The target is a bacterial NadR/Ttd14 AAA domain-containing protein.

Target sequence: MSNRVVFTGGPGSGKTSVIEFLRQMGYASAPEVGRKVIQTQVESQGTALPWLDKTAFRDEMVLEEIDNYKNFGGTAITFYDRSIIDSYGYSKLERIPISDLLLAKCGELTYCRKVFIFPPWEEIYENDAERKQGFTEAIATYHEMVSAYIKFGYDLIEVPKVSVKERAQFIVSKMSDCFSIA

Starting minibinder: MKSRVKKMFKKIEKKFGVVFAPGIELEIPFDKKLFKKMKKYAKKKGFDSSYFEFDDDVYLILELR

Structure prediction before any mutation:
Amino acid sequence: MSNRVVFTGGPGSGKTSVIEFLRQMGYASAPEVGRKVIQTQVESQGTALPWLDKTAFRDEMVLEEIDNYKNFGGTAITFYDRSIIDSYGYSKLERIPISDLLLAKCGELTYCRKVFIFPPWEEIYENDAERKQGFTEAIATYHEMVSAYIKFGYDLIEVPKVSVKERAQFIVSKMSDCFSIA
Amino acid sequence: MKSRVKKMFKKIEKKFGVVFAPGIELEIPFDKKLFKKMKKYAKKKGFDSSYFEFDDDVYLILELR
């Protein structure tokens, strides 16, 4: 069984806050790859950026997720803020052709079968036109991630719309179920 | 010209009381009024500007005209 416990969902769903809370409780986490790629490309004056070359950006995210898989989760439970499966979902959302490497690695790399998905929260978005559009985009991302994880054989557990602490407690409780089958 | 861009980010930080880290990422959500003010300021200083949202982050993009 994999020690790599994945969180997925759309933007603005509170994944990062929950991972930070779990880290403060003493759990390990892998670095988020999208921001890391953007930061690295900006610092190196590279062009693999989502506003310049989405395909190159996706390819860099794939390489970083492969590295994360190698470097994190081999010996202890480790939380992933997205996974290589999210790079597949991003490709579908942005209509980027799926590379042979991405497809192969989505089948090869094995995360914990139970994946936690964070639903979009209407309460997080203010009621104005731009924030309603952002909520619509969060819903679209959520659905693409659902489709991607199901395609590769994962079971999605929806995280309830409750406090950060309560969400972390829910996740720990469900992880117990994942690893108690031994 | 890349040093002029870096200097412009520092001017924007001072003018508007904001922080860009690492380099170009603005750590505020959904404040289009602030972005419009930054854009006007940058244009007066000879820069085209735009912003890009990715996941939970917003990035300011500056290009020398």

All structures and binding outcomes here are computational predictions, presumably sensible estimates but not measurements.

Q: In round 1, what does E25D/E27I/D57E do to the starting binder?

A: It is expected to hurt. Binder positions 25, in strand 1, and 27, in a loop, both lose salt bridges to target R35. The new E57 forms one, but the binder shifts and its P22 leaves target Q39. The starting design is retained.

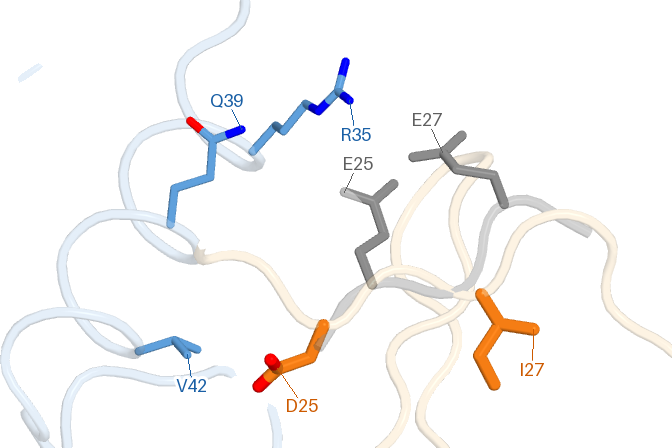
E25D/E27I near target R35, Q39 and V42, with old side chains gray, new ones orange and target residues blue. Here and below, any dashes link polar atoms that lie close in one sampled model; only those that persist from model to model count as bonds in the text.

Q: How does K32R/D55I/D56N fare in round 2?

A: Predicted binding is far weaker. Originally, binder K32 pairs with target E130, and binder loop residues D55 and D56 engage target R82, P11 and G12. Removing both acids may be costly, but the variant cannot be placed reliably.

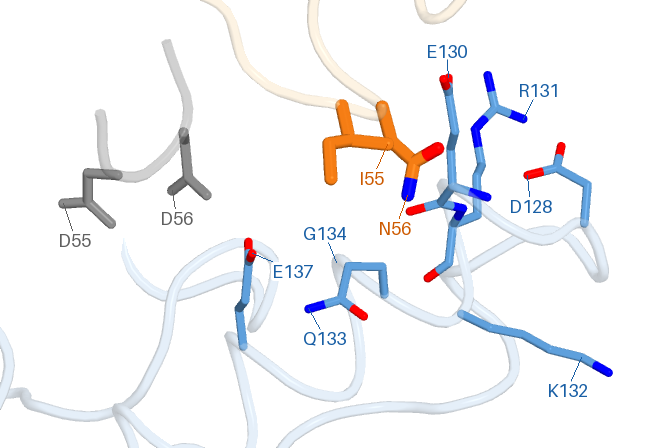
D55I/D56N overlaid on the earlier pose, with target D128, E130, R131 and K132.

Q: What follows from K2L/K32E/F52D in round 3?

A: Predicted affinity is much lower, and no convincing binding mode emerges. Binder F52, in strand 2, originally rests against target P50 and W51. Aspartate probably suits that nonpolar patch poorly, though its effect is not isolated.

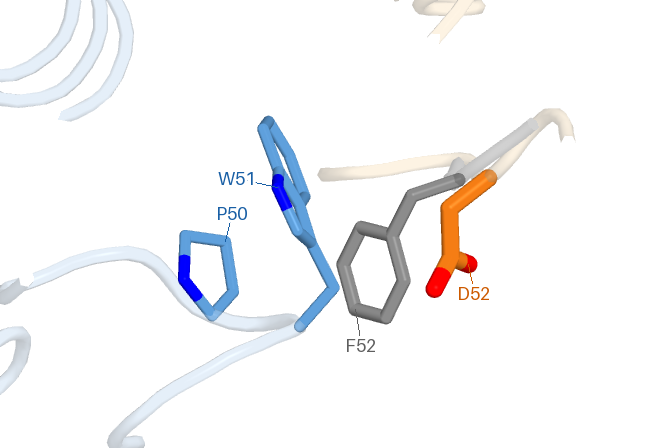
F52D beside target P50 and W51.

Q: Does K32D/F52W/D57E help or hurt in round 4?

A: It is expected to hurt greatly, leaving the binder's position uncertain. The charge facing target E130 is reversed, and a bulkier ring must fit beside target P50 and W51. Either could contribute.

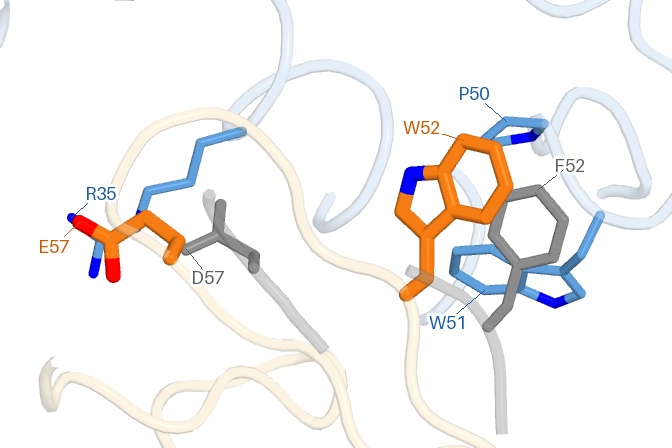
F52W/D57E with target R35, P50 and W51.

Q: Round 5 tries F52V/D55A/I61V. What happens?

A: The variant is far inferior by the score and has no dependable placement. Binder F52 and strand 3 residue I61 both lean on target W51, which shorter valines may struggle to reach. Alanine also cannot keep the salt bridge to target R82.

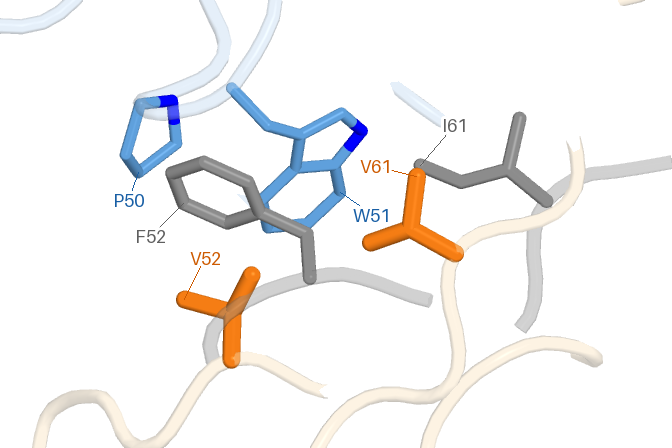
F52V/I61V near target P50 and W51.

Q: What is the effect of P22A/E27R/P29V in round 6?

A: These loop edits weaken predicted binding. Binder position 22 gives up target Q39, and position 27 loses target R35, which arginine would presumably repel. As the binder shifts, its E25 salt bridge and I24 packing disappear, and its K32 nears the similarly charged target R131.

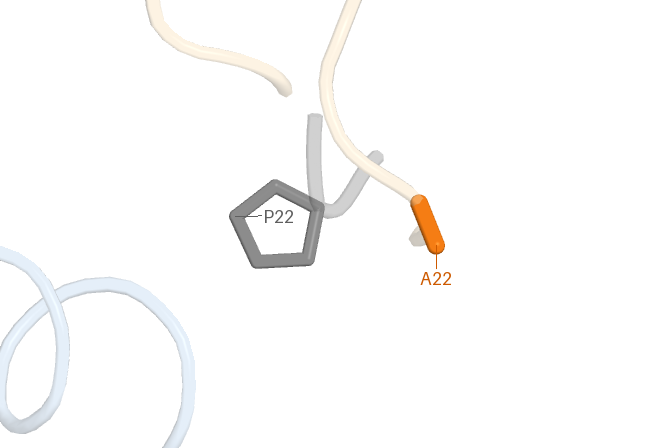
P22A, with the old binder overlaid on the new pose and no target residue close enough to draw.

Q: What does Y59Q alone do in round 7?

A: Predicted affinity falls sharply. Binder Y59, in strand 3, lies against target I38 and W51. The variant's contacts are uncertain, but flexible, polar glutamine probably cannot replace a broad ring on this hydrophobic surface.

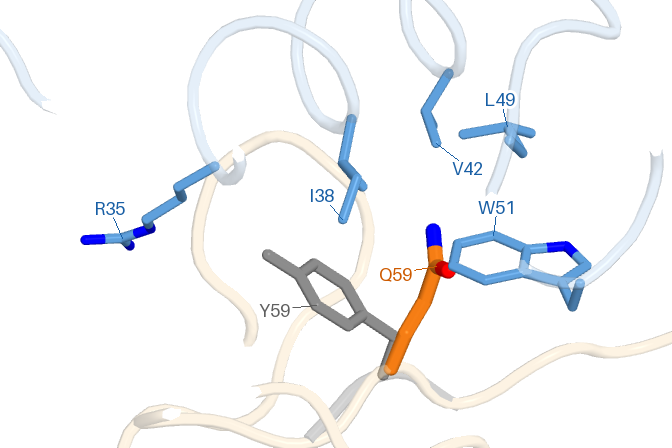
Y59Q overlaid on the earlier pose, with target R35, I38, V42, L49 and W51.

Q: And F52L alone, in round 8?

A: Predicted binding is much weaker, with no trustworthy arrangement of the complex. Leucine is still hydrophobic, so target P50 and W51 seem to need the shape of a ring as well as a nonpolar partner.

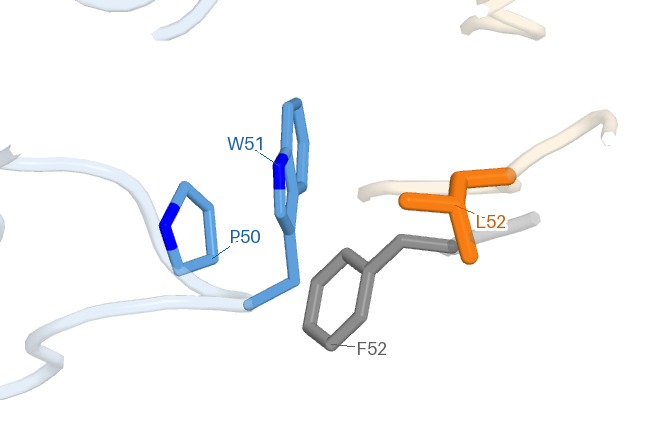
F52L next to target P50 and W51.

Q: How does E25D/P29Y/D57T compare in round 9?

A: It is inferior by the score. The shorter binder D25 loses target R35, and binder P22 leaves target Q39. A hydrogen bond from the new T57 to target R35 apparently does not compensate, and the new Y29 only grazes target D128 and R131.

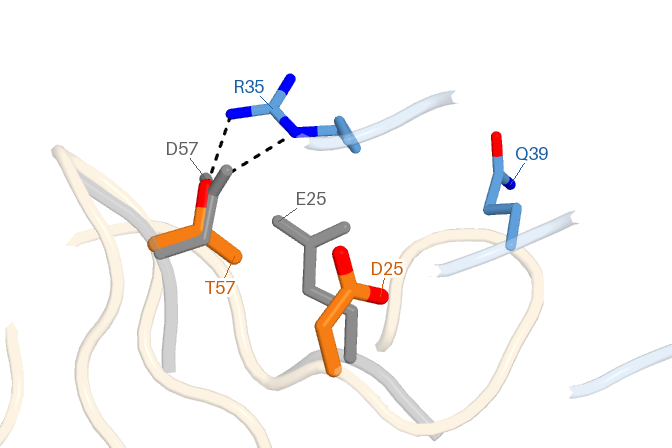
E25D/D57T with target R35 and Q39.

Q: What comes of E27G/Y59I/I61V in round 10?

A: It is expected to hurt badly. The edits remove an acid paired with target R35 and shrink side chains that cover target W51. Without a credible model of the complex, the cause stays open. The starting binder remains the best design so far.

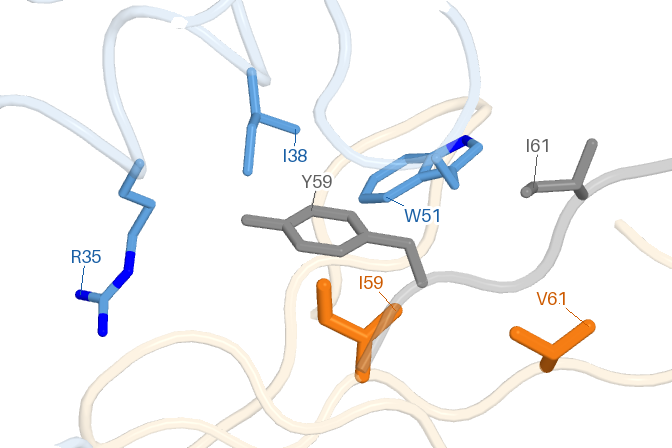
Y59I/I61V near target R35, I38 and W51.

Q: Round 11 tries K2T/K6R/F52Y. What happens?

A: Predicted affinity is higher, making this the best design so far. Binder Y52 keeps a ring against target P50 and W51, T2 only brushes target Q45, and R6, in helix 1, has no lasting contact. Binder M1 gains packing and a backbone hydrogen bond with target V42, while binder F54 leaves target P50. No single edit can take the credit, and all three carry forward.

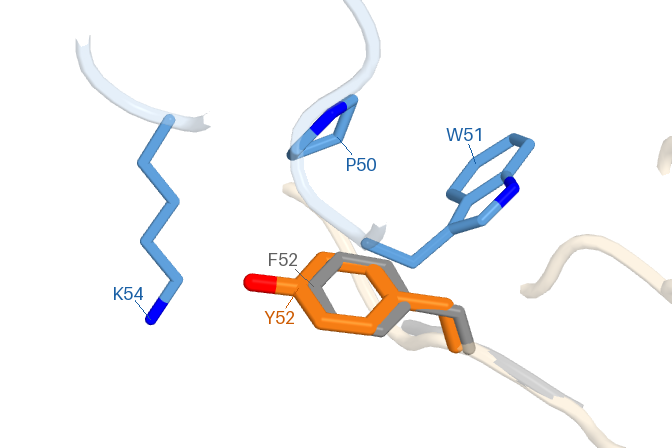
F52Y with target P50, W51 and K54.

Q: What does adding E25P do in round 12?

A: It lowers predicted affinity and is dropped. Proline touches target R35 but cannot form glutamate's salt bridge, and it may distort strand 1. Binder M1 also loses its hold on target V42.

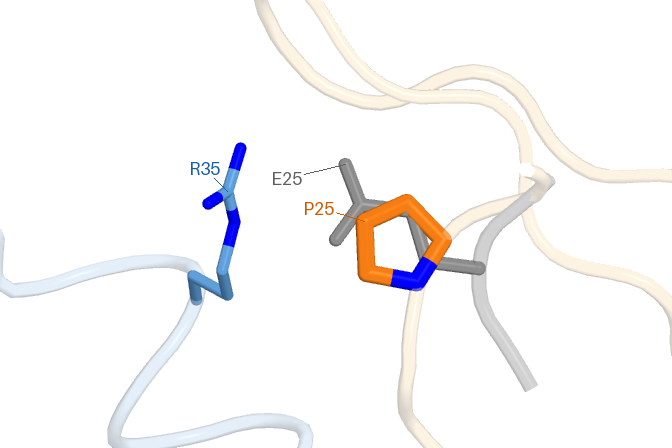
E25P beside target R35.

Q: How does I24G fare in round 13?

A: Predicted binding is stronger, so the edit joins the best design so far. Glycine gives up this strand 1 residue's packing against target V42 and W51. Binder F54 regains target P50, while binder M1 stops packing against target V42. Removing bulk might let neighbors settle, but the contacts do not clearly explain the gain.

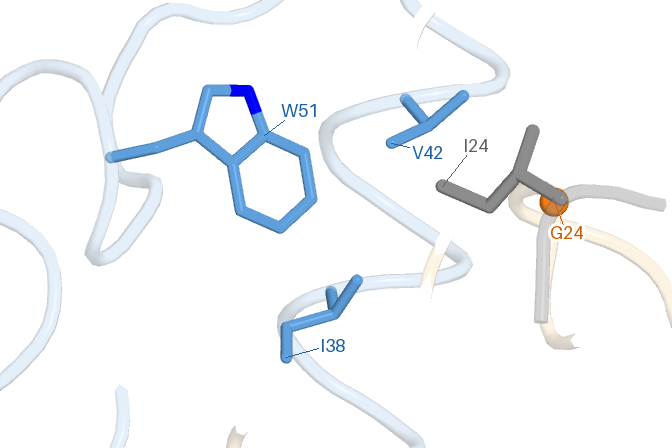
I24G near target I38, V42 and W51.

Q: Does K32E alone help or hurt in round 14?

A: It is expected to hurt and is set aside. Binder K32, in helix 2, rests against target E130. Glutamate puts a negative charge beside that acid, probably causing repulsion.

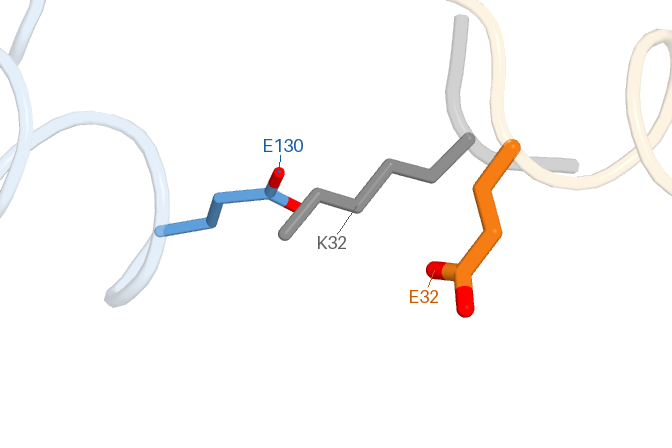
K32E beside target E130.

Q: What is the effect of P22T/D56I/I61W in round 15?

A: It makes predicted binding far weaker and is discarded. It replaces the proline that rests on target Q39, removes the aspartate that hydrogen bonds to the backbone of target G12, and adds bulk beside target W51. Where the variant would sit is unclear, and any of these could matter.

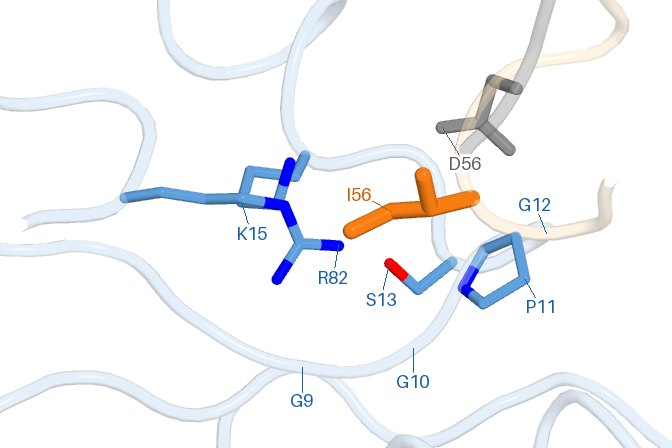
D56I overlaid on the earlier pose, with target P11, G12, K15 and R82.

Q: How does I12L/I28N/K32E fare in round 16?

A: It is superior by the score, and all three edits are kept. Binder L12, in helix 1, and loop residue N28 make no persistent target contact, like their predecessors. Binder E32 now only skims target E130. The accompanying edits may ease the repulsion inferred in round 14, but the contacts leave the improvement unexplained.

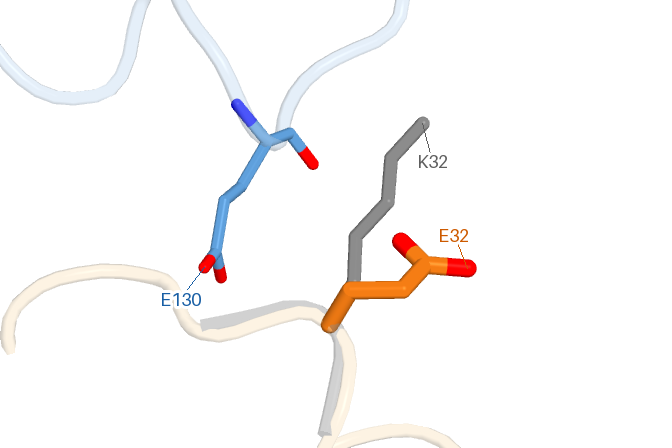
K32E with target E130.

The best design overall carries K2T/K6R/I12L/I24G/I28N/K32E/F52Y. Its interface is confidently modelled, and its predicted binding is far stronger than the starting binder's.

Final sequence: MTSRVRKMFKKLEKKFGVVFAPGGELENPFDEKLFKKMKKYAKKKGFDSSYYEFDDDVYLILELR

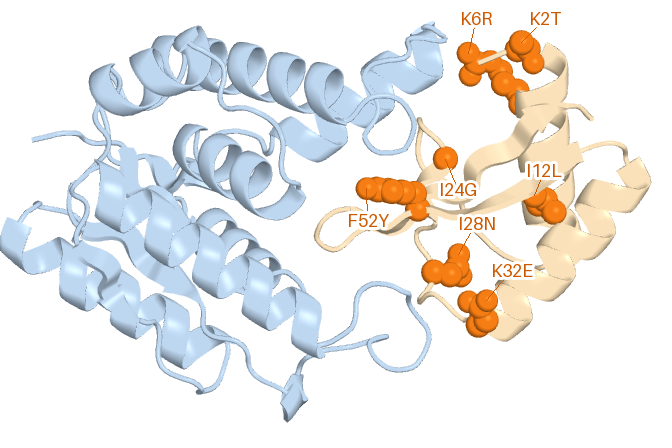
The whole final complex, with the target pale blue, the binder pale orange and side chains that differ from the start as orange spheres.

The predictions favor an aromatic, hydrophobic face on binder strands 2 and 3. Binder Y52 covers target P50 and W51, Y59 meets target I38 and W51, and I61 also lies against target W51. Single edits support the rings at 52 and 59 most directly. Binder F54, never edited, contacts target G34, I38, F57 and Y90.

Around that face, the predictions favor complementary polar groups. Binder E25 and D57 pair with target R35, D55 with target R82, E53 with target R131, and R6 with target E43, while binder D56 hydrogen bonds to the backbone of target G12. Binder position 24 does well without a side chain.

In the binder, the predictions argue against leucine at 52, glutamine at 59 and proline at 25 and, less directly, against removing the acids at 27, 55 and 56. Glutamate at binder position 32 depends on context: it is expected to hurt alone, yet is accommodated alongside I12L/I28N.